# Side-chain changes in a minibinder for nicotinate degradation protein R

A phenylalanine stood out on one helix of the target, nicotinate degradation protein R, with the first and third helices of an 81-residue minibinder gathered around its ring. Every structure and binding verdict here came from computation rather than experiment.

Target sequence: MKFHVMVGHLFRRTHQIASAVFFEEMNKQGLDITPFQFAALSAIQLNPGADQASVAAWTGCDRATLGGVVDRLVEKGYITRTVSEKDRRSRALHLTESGSAVLKEAQITVERIQTTLTSTLTPDETKTLTTLLQKVLEVQPR

Starting binder: SKKPYRQQMEDLFEEADRLYPLIVKEGKSYQEVAAQVLRNAGIDLADKSMSAEDRRLAERMHDMLVEYFSTAVFYGWGNFQ

In silico complex, binder last:
Amino acid sequence: MKFHVMVGHLFRRTHQIASAVFFEEMNKQGLDITPFQFAALSAIQLNPGADQASVAAWTGCDRATLGGVVDRLVEKGYITRTVSEKDRRSRALHLTESGSAVLKEAQITVERIQTTLTSTLTPDETKTLTTLLQKVLEVQPR
Amino acid sequence: SKKPYRQQMEDLFEEADRLYPLIVKEGKSYQEVAAQVLRNAGIDLADKSMSAEDRRLAERMHDMLVEYFSTAVFYGWGNFQ
């Protein structure tokens, strides 16, 4: 069998697996958020009052995708969207009490997900994998 | 039969790959095609008789599929020109 299974295919396949593991581990813990929802909550925690454009930039999501993510988080009661005092056309995003609580539990679960994703690797192999992925990111056009 | 959640989601992503041309060639929305992926797996979000628990699970799966389609474009997979 050909050794050169294309790296791009391997990235796509591992992303599918990581997403499925995320889904499973969140469900086991009774948490109802997706990876992009987790990323958005994390960005808002670090920058309370940020607008959607700022959160999209931090998370790497396009604006349309992030808009849907924010709508879902508002609907779930995890964030609020209020008129910015400095620019009335923009909305400031803040975690609610329940949003902060779900994020805290989700952060613990994400740590467990990292262990699961590399469970077939030794600690040294995990370090090597991390180093190699960082090298690939360094040579990619930005 | 009842599959682990991980396997269910992996199967949904495989079906999503199959249906992705509906987005790039026919212009259907991520939300519309994600709902179709679920229907092909026997999960119908329009089913009013679905329990609240099952509806919440199905909605999470739908969210995962919408995000998956977003990243498929990001990884360059979605160009079926």

That ring, the target's Phe23, was surrounded by the binder's Tyr5, Met9, Leu57, Met61 and Met64. Elsewhere, the binder's Asp17, Asp63 and Glu67 made polar contacts. Each mutant was built from and ranked against the best design so far, called the template.

1. The model suggested that Arg60Met left affinity for the target higher than before. On the binder's third helix, arginine had hydrogen-bonded to the target's Asn27 and rested against Asp32. Methionine gave up the bond but touched both residues and also Phe23, so fuller nonpolar cover of the ring probably explained the gain. This mutant became the template.

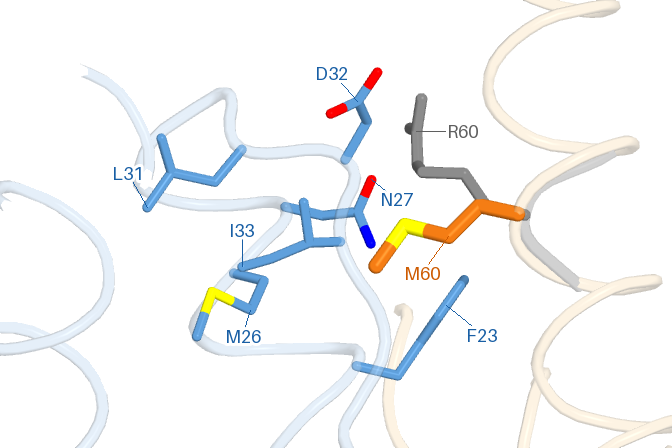
Arg60Met, with the old side chain in gray, the new one in orange and target residues, including Phe23, Asn27 and Asp32, in blue. Only one of the repeated predictions is pictured each time, with dashes for its possible hydrogen bonds; the text follows the consensus of the predictions, so the two can differ.

2. With Leu57Ile, predicted binding stayed put. Leucine, on the third helix, had leaned on the target's Phe23, whereas isoleucine only grazed Phe23 and Asn27. The looser fit apparently cost little, and the template was kept.

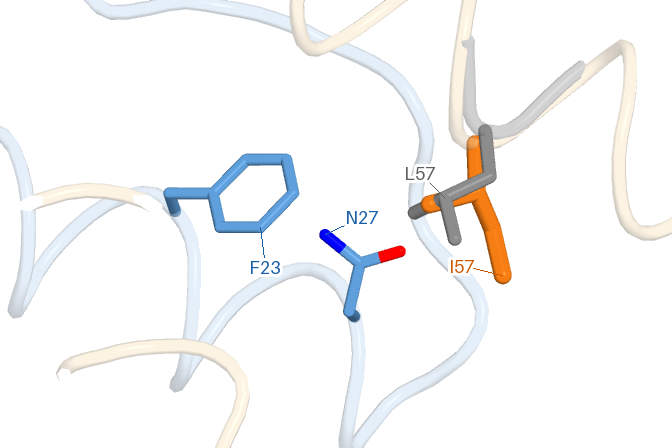
Leu57Ile beside the target's Phe23 and Asn27.

3. As for Glu67Met, modelled binding suffered. From the third helix, glutamate had hydrogen-bonded to the target's Thr34 and the backbone of Phe36. Methionine lay against Pro35 and Phe36 but made neither bond, suggesting that nonpolar contact was a poor substitute here. The change was dropped.

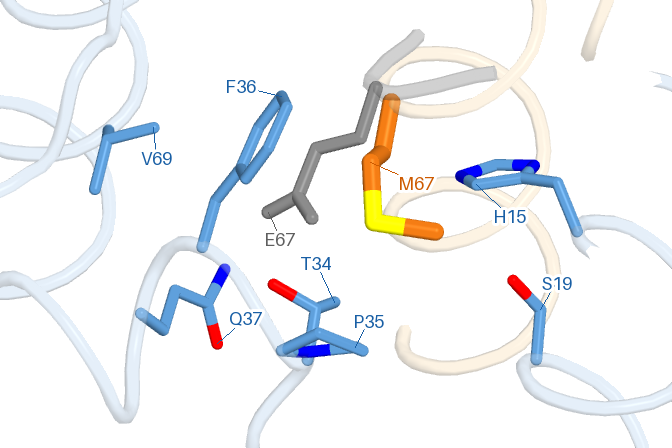
Glu67Met near the target's Thr34, Pro35 and Phe36.

4. The Asp63Glu mutant was predicted to bind the target about equally well. Either acid on the third helix hydrogen-bonded to the target's Gln37 and formed salt bridges with Arg72 and Lys76. Those flexible partners seemed to accommodate the extra length. The template kept aspartate.

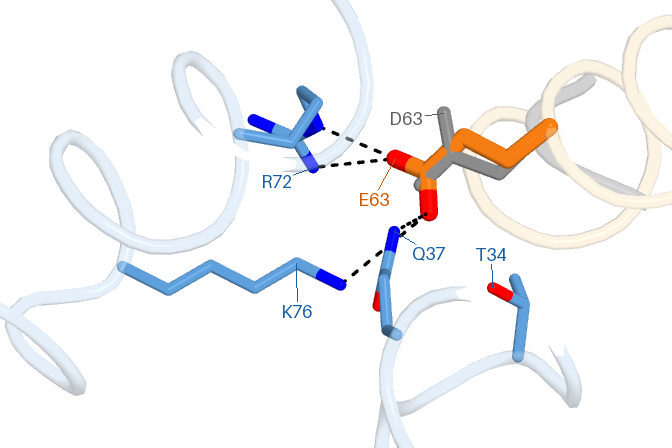
Asp63Glu with the target's Gln37, Arg72 and Lys76.

5. After Arg56Lys and Met60Gln, the binder was expected to bind as before. Lysine, on the third helix, still touched the target's Asp32 but lost arginine's salt bridge to it and hydrogen bond to the Gly30 backbone. Glutamine stayed against the target's Phe23 and bonded to Asn27 and the Ile33 backbone. Losses and gains may have cancelled, and neither change was kept.

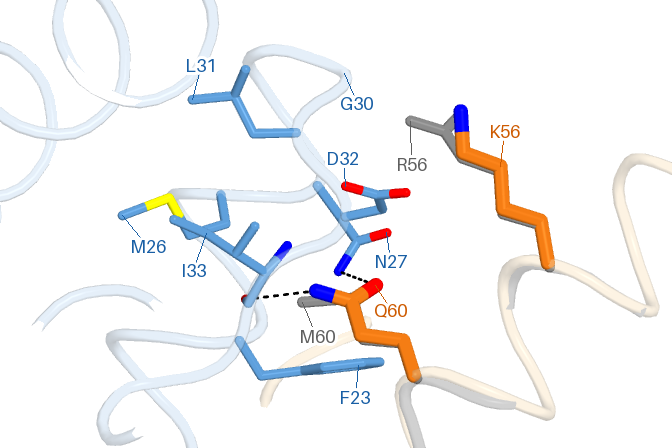
Arg56Lys and Met60Gln among the target's Phe23, Asn27, Gly30, Asp32 and Ile33.

6. The model suggested that Met9Ser with Glu67Lys left affinity far lower than before. No reliable placement of this mutant emerged, so its contacts were unknown. Serine presumably lacked the bulk to cover the target's Ala20 and Phe23 as methionine had, and lysine could not accept hydrogen bonds as glutamate had. Either could have been responsible, and both were discarded.

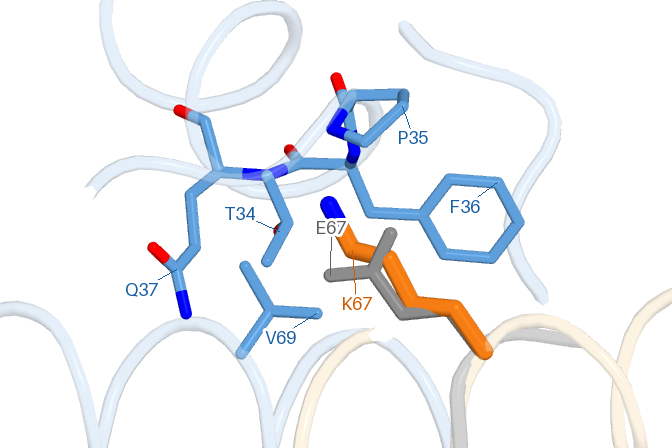
Glu67Lys, with the mutant overlaid on the earlier design's pose, near the target's Thr34 and Phe36.

7. With Tyr5Leu, computed binding held steady. On the first helix, leucine met the target's Phe23, Glu24 and Asn27 just as tyrosine had, so an aromatic ring appeared unnecessary. The template retained tyrosine.

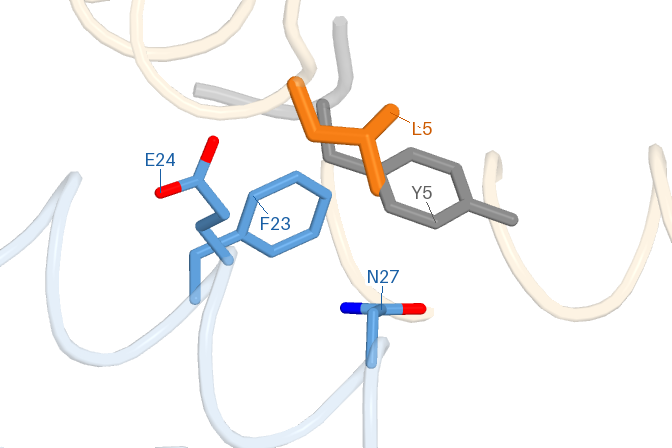
Tyr5Leu beside the target's Phe23, Glu24 and Asn27.

8. In the case of Glu10Leu and Glu59Arg, predicted binding improved. On the first helix, glutamate had touched only the target's Ala20, while leucine spread across Gln16, Ile17 and Ala20, a largely nonpolar patch. On the third helix, Arg59 formed a salt bridge with the target's Glu75, though it also pressed against the like-charged Arg72, which glutamate had hardly reached. The credit could not be divided, and both changes entered the template.

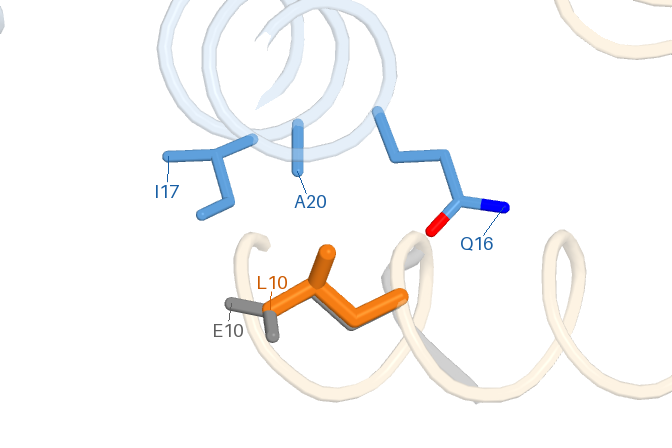
Glu10Leu with the target's Gln16, Ile17 and Ala20.

9. The mutant carrying Arg6Tyr and Asp17Leu was predicted to bind worse. Tyrosine lost arginine's salt bridge to the target's Glu24 and its contact with Val21. Leucine merely brushed the target's Arg12 and Gln16, where aspartate had made a salt bridge and a hydrogen bond, respectively. Lost charge pairing along the first helix was a plausible cause, and neither change was kept.

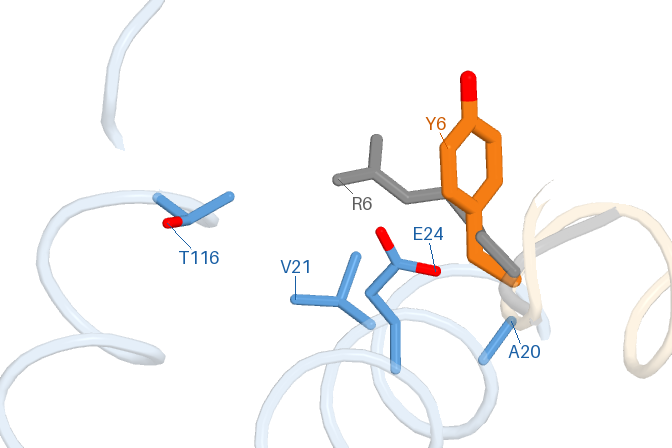
Arg6Tyr near the target's Ala20, Val21 and Glu24.

10. After Ser70Gln, the modelled binder held on about as before. Serine, on the third helix, had touched the target's Thr65, and glutamine added a hydrogen bond to it and reached Phe36. However, the binder's Leu10 and Thr71 slipped off the target's Gln16 and Phe36, respectively, perhaps offsetting this. Serine stayed.

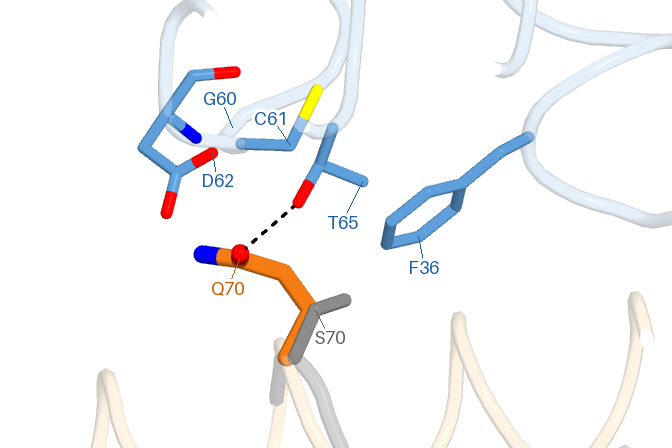
Ser70Gln beside the target's Phe36, Asp62 and Thr65.

11. The model suggested that Tyr5Phe with Phe13Leu left affinity much lower. On the first helix, Phe5 kept tyrosine's partners, while Leu13 held the target's Gln16 but lost Ser19. The binder's Arg6 also lost a backbone hydrogen bond with the target's Glu24, and the binder's Arg56 its bond to the target's Asn27. These modest shifts did not readily explain so large a fall. The template stood.

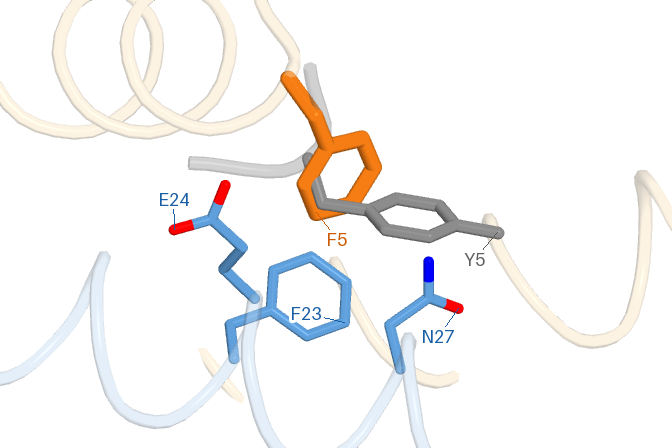
Tyr5Phe with the target's Phe23, Glu24 and Asn27.

12. With Tyr5Thr, predicted binding went down. Threonine reached the target's Phe23 and Glu24 but not Asn27, which also lost contact with the binder's Arg56 and Met60. Since leucine had been tolerated here, threonine was probably too short or too polar. It was not kept.

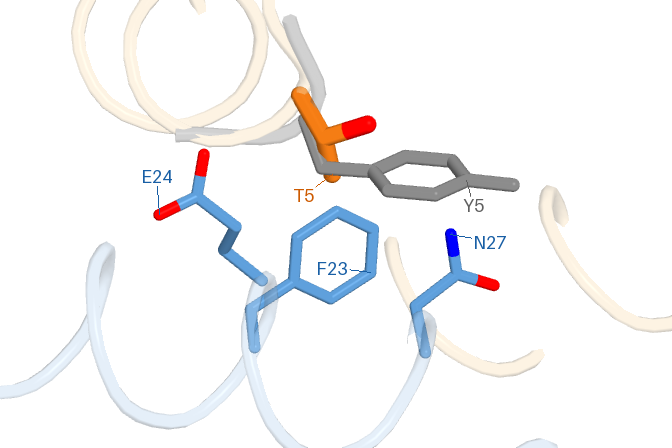
Tyr5Thr near the target's Phe23, Glu24 and Asn27.

13. As for Glu67His and Gln81Glu, computed binding suffered badly. Histidine sat against the target's Pro35 and Phe36 without glutamate's hydrogen bonds, and the binder's Arg56 lost its salt bridge to the target's Asp32. The binder's terminal residue 81 had no lasting target contact in either form. Histidine was therefore the likelier cause, though it was not tested alone. Both changes were dropped.

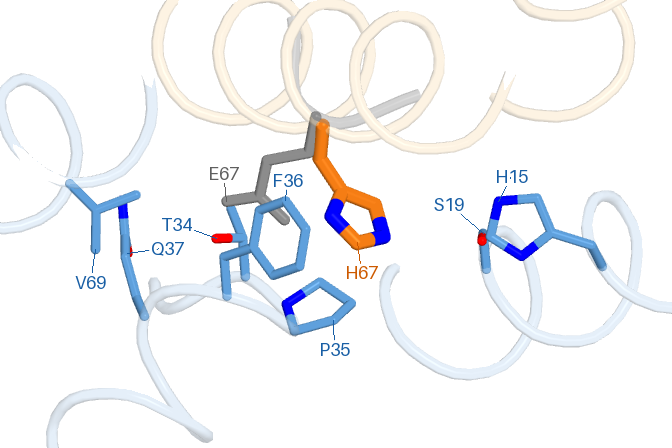
Glu67His beside the target's Thr34, Pro35 and Phe36.

14. The mutant combining Glu67Asp and Tyr75Trp was expected to bind worse. Aspartate preserved the hydrogen bonds to the target's Thr34 and Phe36 backbone. Further along the third helix, tryptophan gave up tyrosine's contacts with the target's Phe11 and Arg12 and only skimmed Arg142. The binder's Arg56 also parted from the target's Asp32. Either change might have been costly, and neither was retained.

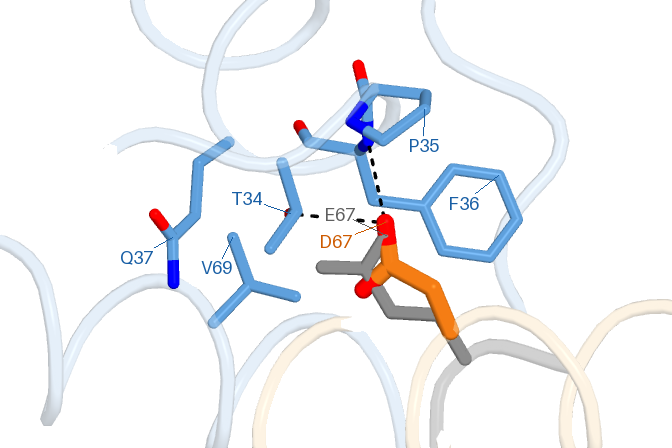
Glu67Asp with the target's Thr34, Pro35 and Phe36.

15. After Tyr5Phe and Glu67Asp, the binder was predicted to bind more loosely. Both residues kept their predecessors' contacts, leaving no clear local explanation. As in mutant 11, which shared Tyr5Phe, the binder's Arg6 and Arg56 lost hydrogen bonds with the target's Glu24 and Asn27. That hinted at a role for Phe5 without clearing aspartate. The template was unchanged.

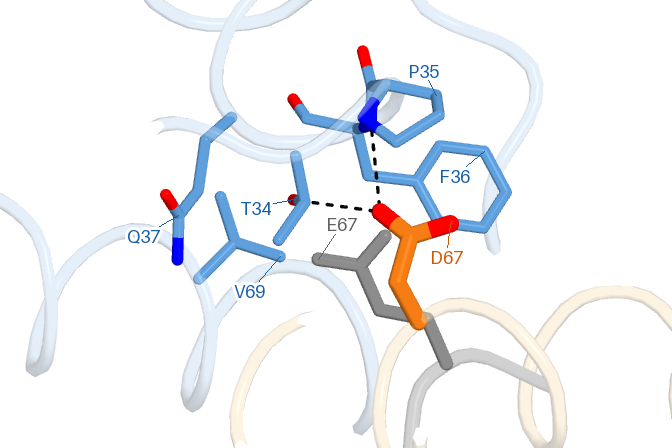
Glu67Asp near the target's Thr34, Phe36 and Gln37.

16. The model suggested that Phe13Leu alone left affinity about where it was. Leucine again kept the target's Gln16 and lost Ser19, so the steep fall in mutant 11 probably arose from Tyr5Phe or the combination. The backbone hydrogen bond between the binder's Arg6 and the target's Glu24 vanished here too, making it an unlikely sole cause. The template kept phenylalanine.

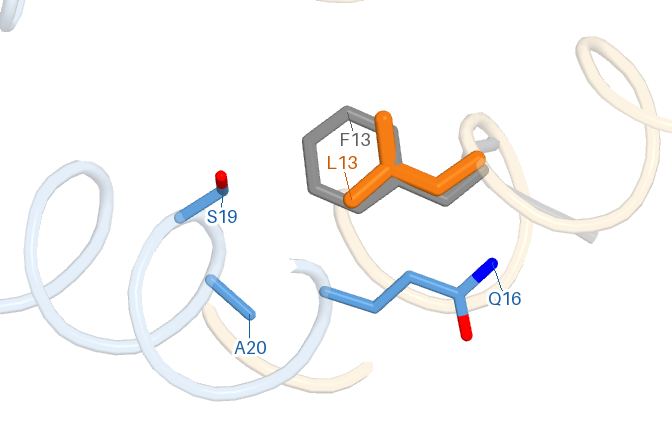
Phe13Leu beside the target's Gln16, Ser19 and Ala20.

17. With Phe74Lys, predicted binding went up. Phenylalanine, late in the third helix, had made no consistent contact, whereas lysine hydrogen-bonded to the backbone of the target's Gly60. The binder's Ser70 also gained a bond to the target's Asp62. A long, flexible hydrogen-bond donor seemed to suit this target loop, and the change joined the template.

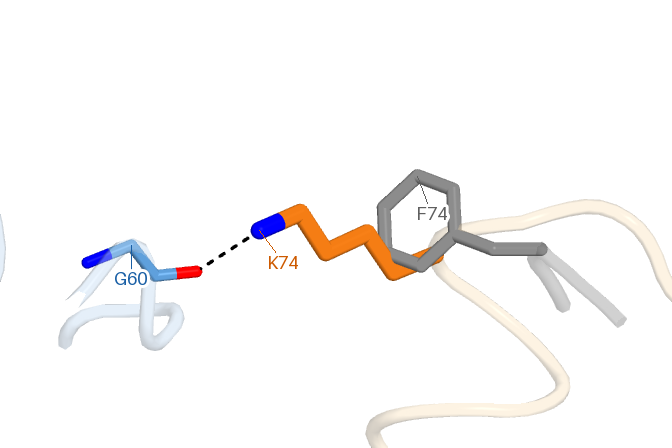
Phe74Lys with the target's Gly60.

18. In the case of Arg59Asn, modelled binding was essentially unaffected. Asparagine scarcely reached the target's Arg72, so relief from charge repulsion may have balanced the lost contact. This also hinted that Glu10Leu had mattered more in mutant 8, although the template had since changed. Arginine stayed.

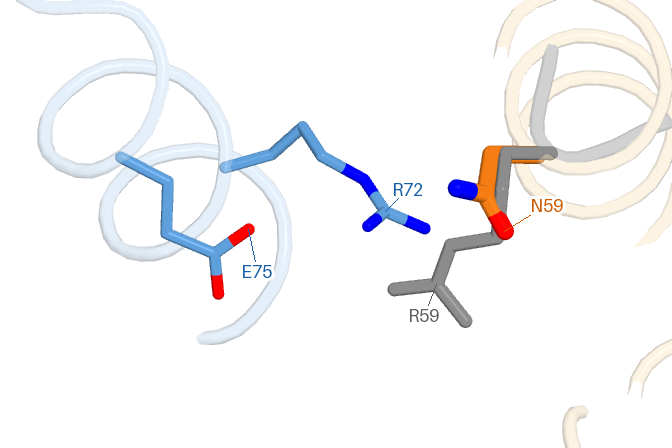
Arg59Asn near the target's Arg72 and Glu75.

The best design overall was mutant 17, carrying Glu10Leu, Glu59Arg, Arg60Met and Phe74Lys. Its predicted binding was far better than that of the starting binder, and its interface was modelled with confidence.

Final binder: SKKPYRQQMLDLFEEADRLYPLIVKEGKSYQEVAAQVLRNAGIDLADKSMSAEDRRLARMMHDMLVEYFSTAVKYGWGNFQ

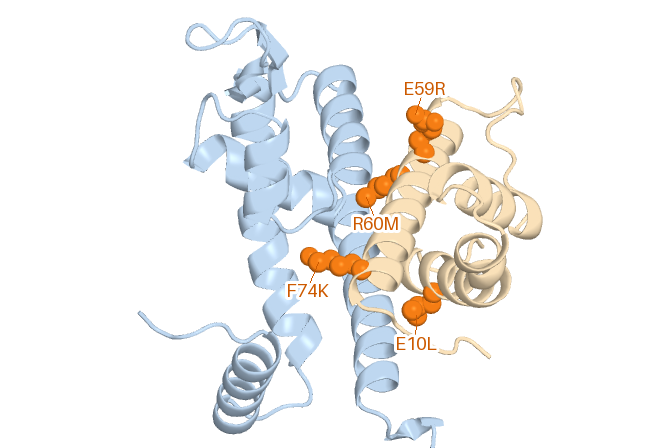
The whole final complex, with the target in pale blue, the binder in pale orange and side chains that differ from the start as orange spheres.

The predictions favored nonpolar cover for the target's helix from Gln16 to Asn27. Binder positions 5, 9, 57, 60, 61 and 64 enclosed the target's Phe23, with methionine preferred to arginine at 60, while leucine at 10 covered the target's Ile17 and Ala20. Binder position 5 did best with tyrosine or leucine. Threonine did worse there, and phenylalanine was suspect, though never tested alone.

Around that core, they favored matched polar groups, above all glutamate at binder position 67, bonded to the target's Thr34 and Phe36 backbone. Every mutant that replaced it ranked lower, although only methionine was tried alone. Lysine suited position 74, either acid served at 63, and positions 13, 57, 59 and 70 tolerated the single changes tried. The predictions argued against trading well-paired charges for nonpolar bulk, whether at Glu67 or jointly at the binder's Arg6 and Asp17, the partners of the target's Glu24 and Arg12.